# Side-chain swaps in a minibinder against an XRE family transcriptional regulator

The target is an XRE family transcriptional regulator.

Target sequence: MNETYVKNHTNTFEIKGENIEITTPARFDSKTNKIIDDMELDNQAVKMAQEKYRKKYNYVGPKDIKALRQKWNLTQKQLANIIGWSPSTIALYEVGEIPTKSNNRLLKVLIKDPQAMKDFITESEEQEEL

Starting binder sequence: SEIEAEIERRVKERLEKYEKKKMKILSKELQKFLEEMKAKLEASNLSKEELEWMKEEIADKKNYLKALFEVDSRYAEQFFRNNEEEAAQ

Modelled complex:
Amino acid sequence: MNETYVKNHTNTFEIKGENIEITTPARFDSKTNKIIDDMELDNQAVKMAQEKYRKKYNYVGPKDIKALRQKWNLTQKQLANIIGWSPSTIALYEVGEIPTKSNNRLLKVLIKDPQAMKDFITESEEQEEL
Amino acid sequence: SEIEAEIERRVKERLEKYEKKKMKILSKELQKFLEEMKAKLEASNLSKEELEWMKEEIADKKNYLKALFEVDSRYAEQFFRNNEEEAAQ
């Protein structure tokens, strides 16, 4: 289409069985006034919905996980090995996937309690020696 | 119903177009990253430890981009479905 405009539009996303409503910019065709694809705007709507869910339930976000890895100087693979997860699980959470309730609780403990993190590292190193 | 079937067809079509475009973008991102890694390798003699660290960085990048494609595609499908259902009202 030749001409388009941007306007706020309300979308609903299902996250962990809950409907999350978010109002964000979306692109519209000037002739039909129908919503059209705009990957950047549409991806931003998704990110805002995920963030709204995380804020509502106080969930760990991608920024928190990246900060945890940086604090302990770890790759995604190294962190995954330490806590007993697959590297793909860490990658999913870092791109915005909402963790399971149990994984969220574990990540919050590791972020807030350096001794807990040290204990996991020590246990991981002992497994490698065997 | 025919309305539900039409919605599913349109969502599938939009999702396939989205995924093709997304894969192209992510493939270019990976290619750029790999060229940066190649440049590092050519610029110096890396130790065995540095080479192993580089291999892990590359694996992490590939896993990140794969995860990004998977998550973004799943949410894009919801976005398209909502749009098509709204238009059908």

Every structure described here, like every gain, loss or neutral effect, is a computational estimate rather than a measurement.

## 1. Lysine 22 to leucine

With lysine 22 swapped to leucine in the binder's first helix, predicted binding strength is far lower than for the parent sequence, the best design so far. Lys22 lies against target Met39. Leucine might seem a suitable partner for methionine, but the variant cannot be placed reliably on the target, so contacts cannot explain the loss. Lysine stays.

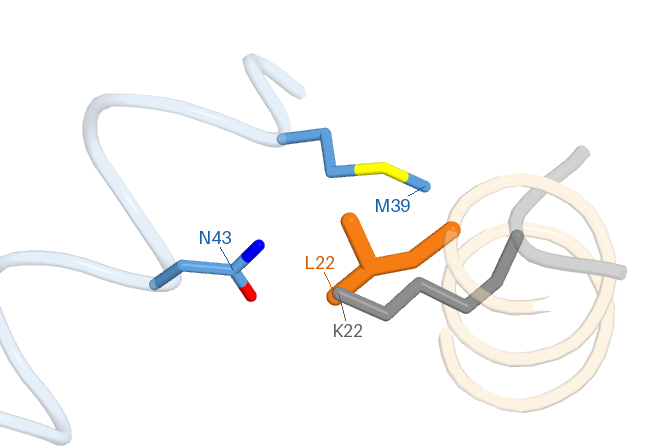
Lysine 22 to leucine, overlaid on the parent's pose near target Met39 and Asn43, with the old side chain gray, the new one orange and target residues blue. In every panel, a dashed line is a polar contact in that particular model; the text follows the consensus of the predictions, so the two can differ.

## 2. Leucine 68 to valine

Swapping leucine 68 to valine, in the second helix, gives a worse predicted binder than the parent sequence. Both side chains touch target Val95, so the contacts leave the decline unexplained. Leucine is retained.

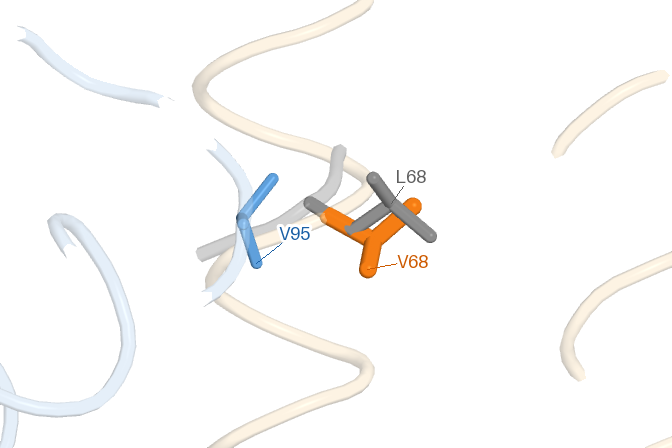
Leucine 68 to valine beside target Val95.

## 3. Valine 71 to phenylalanine, phenylalanine 80 to histidine

When the second helix takes both valine 71 to phenylalanine and phenylalanine 80 to histidine, affinity is expected to decrease. Phe71 keeps valine's contact with target Val95 and also reaches Gln50, Gly96 and Glu97. However, His80 only grazes target Asp37, against which Phe80 rests, and binder Tyr75 loses target Ile15. Either swap could be responsible, and neither is kept.

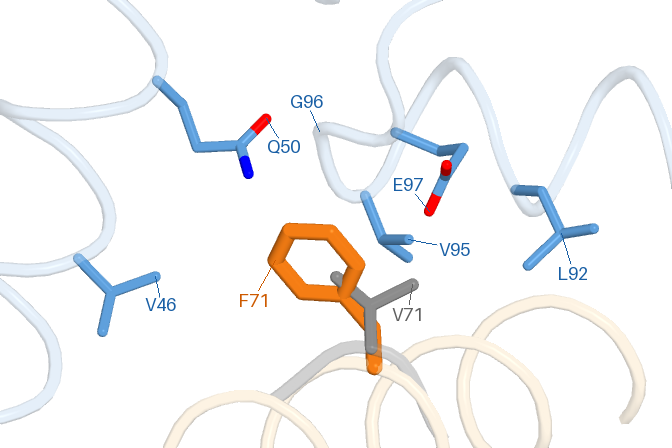
Valine 71 to phenylalanine among target Gln50, Val95, Gly96 and Glu97.

## 4. Leucine 68 to aspartate, glutamine 78 to asparagine

Modelled binding strength for leucine 68 to aspartate with glutamine 78 to asparagine, both in the second helix, seems level with the parent sequence. Asp68 still meets target Val95, while the shorter Asn78 gives up glutamine's hydrogen bond to the backbone of target Glu14. Contacts elsewhere are both gained and lost, so opposing effects may cancel. The parent sequence stands.

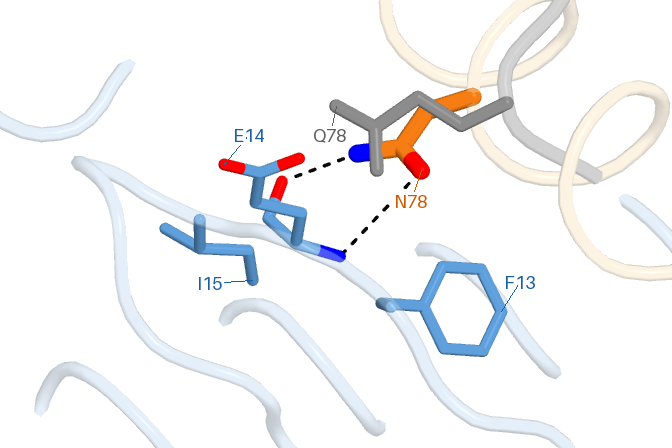
Glutamine 78 to asparagine beside target Phe13, Glu14 and Ile15.

## 5. Aspartate 60 to tyrosine

The aspartate 60 to tyrosine variant is predicted to be a far worse binder than the parent sequence. From the second helix, Asp60 hydrogen-bonds to the backbone of target Gln76. A large ring may not fit there, although the variant yields no dependable bound structure to confirm this. The swap is discarded.

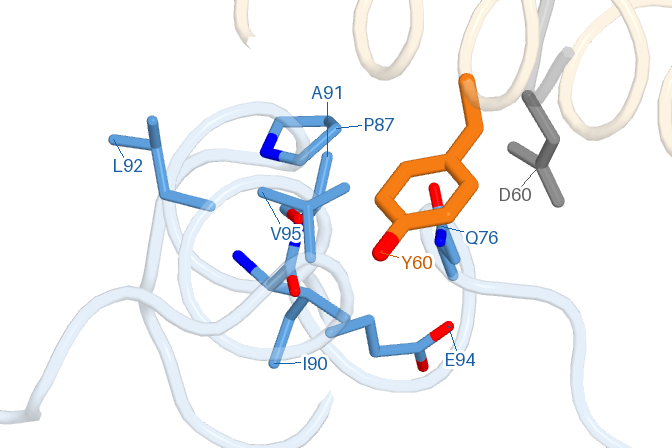
Aspartate 60 to tyrosine, overlaid on the parent's pose near target Gln76, Pro87, Ala91 and Glu94.

## 6. Aspartate 60 to alanine

With aspartate 60 swapped to alanine, computed affinity stays about the same. Alanine cannot make the side-chain hydrogen bond to target Gln76 and scarcely reaches it. That bond thus appears dispensable in this parent sequence, which suggests that bulk is tyrosine's problem. Aspartate remains.

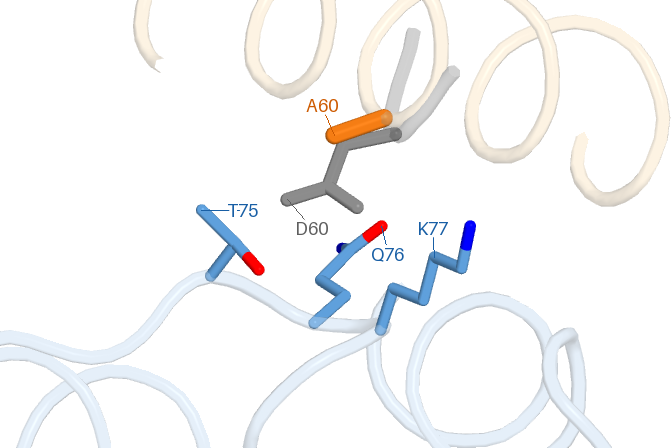
Aspartate 60 to alanine beside target Thr75, Gln76 and Lys77.

## 7. Tryptophan 53 to arginine

Predicted binding strength for tryptophan 53 to arginine, early in the second helix, is higher than for the parent sequence. Trp53 has no persistent partner on the target. Arg53 hydrogen-bonds to the side chain and backbone of target Asn73 and lies against Asn73 and Thr75. Its length and hydrogen-bond donors plausibly suit this polar loop.

Further along the helix, binder Glu56 gains a hydrogen bond to target Gln78, while binder Asp60 and Tyr64 settle against target Thr75 and Glu94, respectively. This variant becomes the parent sequence.

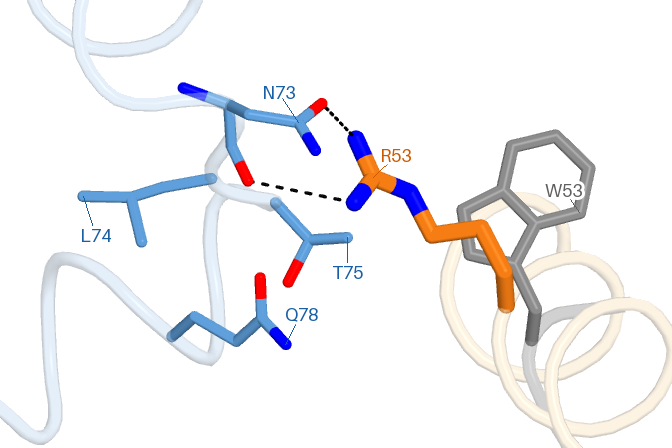
Tryptophan 53 to arginine beside target Asn73, Leu74, Thr75 and Gln78.

## 8. Valine 71 to leucine

Valine 71 to leucine is modelled as a worse binder than the new parent sequence. Leucine extends beyond target Val95 to Gly96 and Glu97, but binder Arg53 loses its bond to the backbone of target Asn73, and binder Glu56 its bond to target Gln78. The larger side chain may shift how the helix sits. Valine stays.

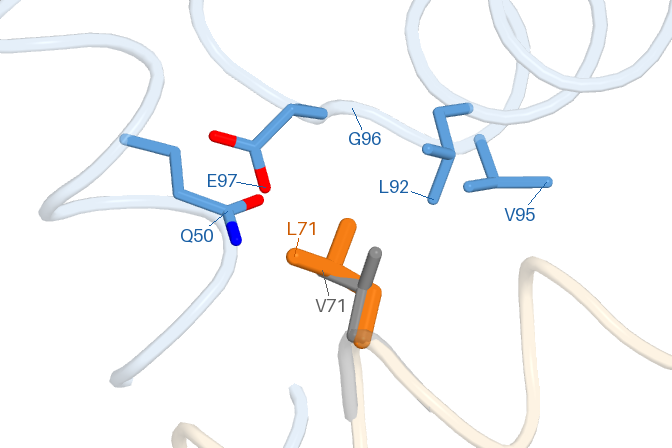
Valine 71 to leucine near target Val95, Gly96 and Glu97.

## 9. Glutamate 70 to glutamine, valine 71 to threonine

With the adjacent swaps glutamate 70 to glutamine and valine 71 to threonine, affinity is predicted to fall. Either residue at 70 only brushes target Leu92, while Thr71 keeps target Val95 and adds Glu97. A hydroxyl may suit the nonpolar Val95 less well than a methyl does, but this round does not separate the swaps. Both are dropped.

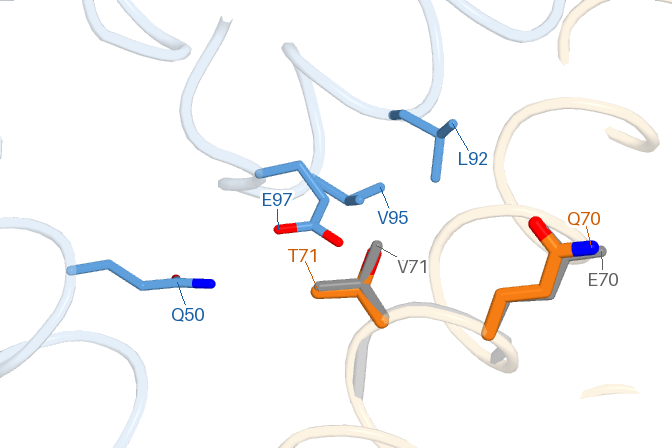
Valine 71 to threonine and glutamate 70 to glutamine near target Leu92, Val95 and Glu97.

## 10. Valine 71 to asparagine, tyrosine 75 to histidine

Computed binding strength for valine 71 to asparagine with tyrosine 75 to histidine, a helical turn apart, is far below that of the parent sequence. Asn71 still touches target Val95. Tyr75 lies against target Ile15, Val46 and Gln50, whereas His75 keeps Val46, hydrogen-bonds to Gln50 and misses Ile15. Together these polar replacements probably cover a largely hydrophobic surface less well, and neither is carried forward.

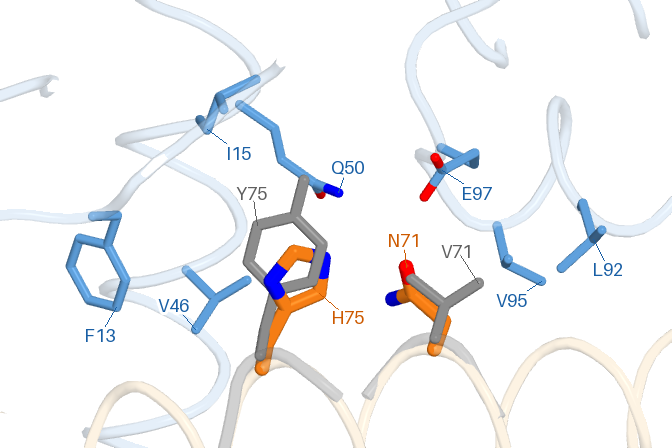
Tyrosine 75 to histidine and valine 71 to asparagine among target Ile15, Val46, Gln50 and Val95.

## 11. Asparagine 83 to glutamate

On swapping asparagine 83 to glutamate, late in the second helix, affinity is expected to decrease. Glu83 retains contact with target Ile35 but loses asparagine's hydrogen bond to target Asn11. It also brings a negative charge close to target Asp37, making repulsion a likely contributor. The swap is not adopted.

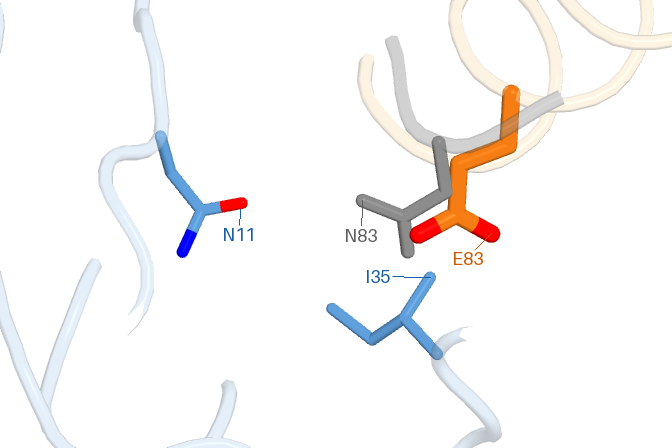
Asparagine 83 to glutamate beside target Asn11 and Ile35.

## 12. Valine 71 to arginine, asparagine 83 to phenylalanine

Combining valine 71 to arginine with asparagine 83 to phenylalanine gives a far worse predicted binder than the parent sequence. Arg71 adds hydrogen bonds to target Gln50 and the backbone of Val95, but binder Tyr75 loses target Ile15 and Gln50. Phe83 touches target Ile35 without bonding to Asn11. Arginine may disturb its neighbor's packing, though the cost cannot be assigned to one swap. Both are set aside.

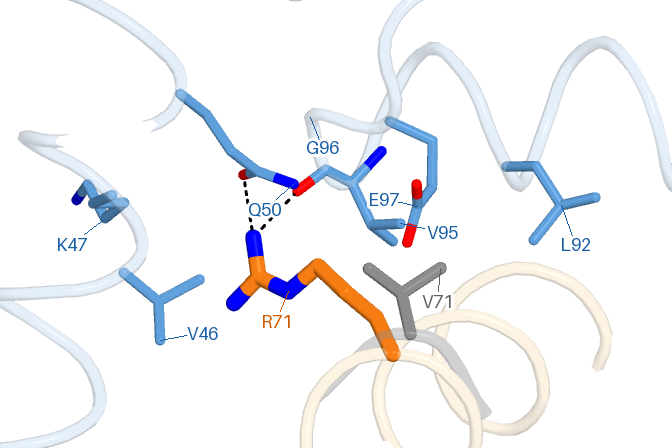
Valine 71 to arginine among target Val46, Gln50, Val95 and Glu97.

## 13. Glutamate 77 to alanine

Predicted binding strength for glutamate 77 to alanine, in the second helix, seems level with the parent sequence. Neither side chain consistently engages the target, which fits the neutral result. Glutamate is kept.

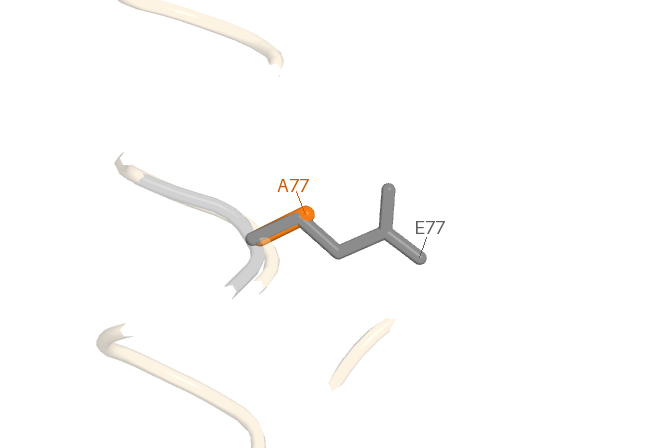
Glutamate 77 to alanine, with no target residue near enough to be drawn.

## 14. Glutamate 56 to aspartate, asparagine 83 to tyrosine

The variant with glutamate 56 to aspartate and asparagine 83 to tyrosine, toward opposite ends of the second helix, is predicted to be a better binder than the parent sequence. Asp56 still touches target Thr75 but gives up glutamate's hydrogen bonds to target Thr75 and Gln78. Tyr83 loses the bond to target Asn11, yet spreads across His9, Ile35 and Asp42 and hydrogen-bonds to Asp42. Binder Tyr75 and Gln78 also gain contact with target Phe13.

A ring tipped with a hydrogen-bond donor plausibly suits this partly nonpolar, partly acidic patch, although neither swap is tested alone. Both enter the parent sequence.

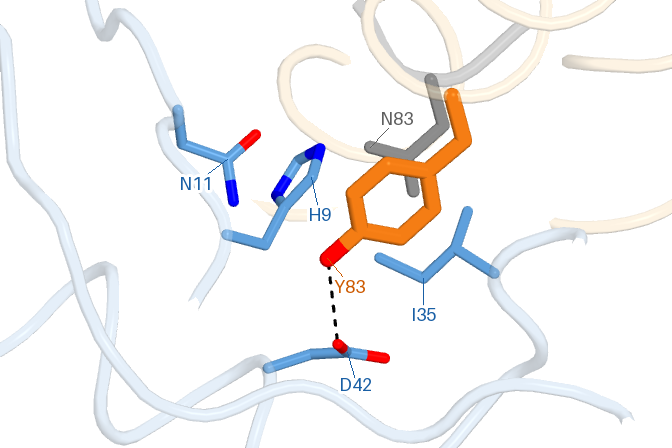
Asparagine 83 to tyrosine among target His9, Asn11, Ile35 and Asp42.

## 15. Glutamine 78 to methionine

With glutamine 78 swapped to methionine, affinity is expected to drop sharply. Met78 stays against target Phe13 but loses the hydrogen bond to the backbone of Glu14. Binder Asn82 and Tyr83 also lose their bonds to target Asn11 and Asp42, respectively. Since round 4 tolerates losing the Glu14 bond, this wider disturbance may matter more. Glutamine remains.

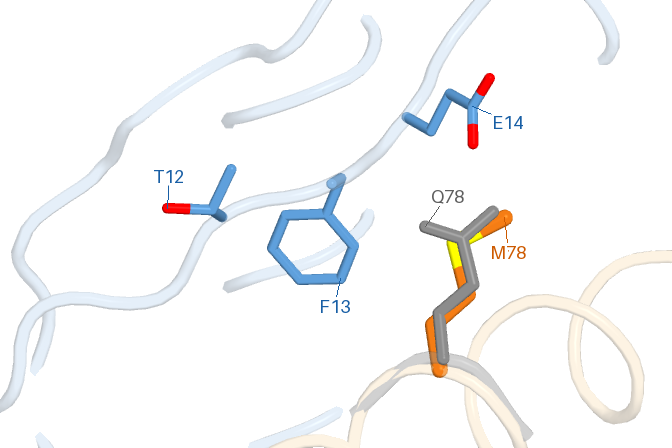
Glutamine 78 to methionine beside target Thr12, Phe13 and Glu14.

## 16. Aspartate 60 to asparagine

Modelled binding strength for aspartate 60 to asparagine is lower than for the parent sequence. Asp60 now hydrogen-bonds to the backbones of target Gln76 and Lys77, which Asn60 merely skims. Binder Arg53 and Asp56 also lose hold of target Thr75. Given alanine's earlier neutrality, aspartate may matter more once Arg53 engages the neighboring loop. The swap is not kept.

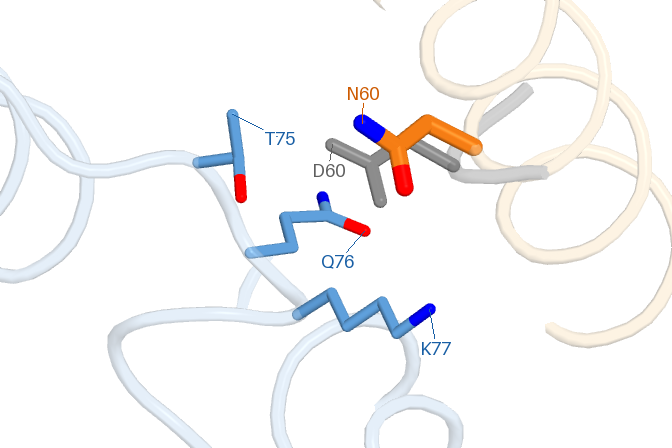
Aspartate 60 to asparagine beside target Thr75, Gln76 and Lys77.

## The resulting design and the target's preferences

The best design overall carries tryptophan 53 to arginine, glutamate 56 to aspartate and asparagine 83 to tyrosine. It is predicted to bind far better than the starting design, with a confidently modelled interface.

Final binder sequence: SEIEAEIERRVKERLEKYEKKKMKILSKELQKFLEEMKAKLEASNLSKEELERMKDEIADKKNYLKALFEVDSRYAEQFFRNYEEEAAQ

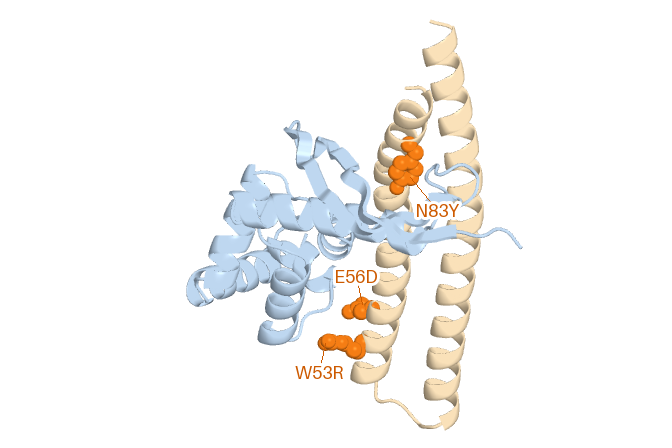
The final complex, with the target pale blue, the binder pale orange and the side chains that differ from the start as orange spheres.

The predictions favor an interface carried mainly by the binder's second helix. At its center, Tyr64, Ala67, Leu68 and Val71 gather around target Val95. Position 71 appears to need a compact, nonpolar side chain: every variant with a larger or more polar one fares worse, even with added contacts, though only leucine is tested alone. The aromatic binder residues Tyr75 and Phe79 cover target Phe13 and Val46.

At one end of this helix, the predictions favor a long hydrogen-bond donor, Arg53, for target Asn73, supported by Asp56 against target Thr75 and Asp60 bonding to the nearby target backbone. At the other, they favor amides at binder positions 78 and 82 along the target's strand, and Tyr83, introduced together with Asp56, reaching target Asp42. In the first helix, they favor keeping Lys22 against target Met39.

The changes predicted to be worth avoiding are bulk at binder positions 60 and 71, a negative charge at 83, leucine at 22, methionine at 78 and, in the final design, asparagine at 60.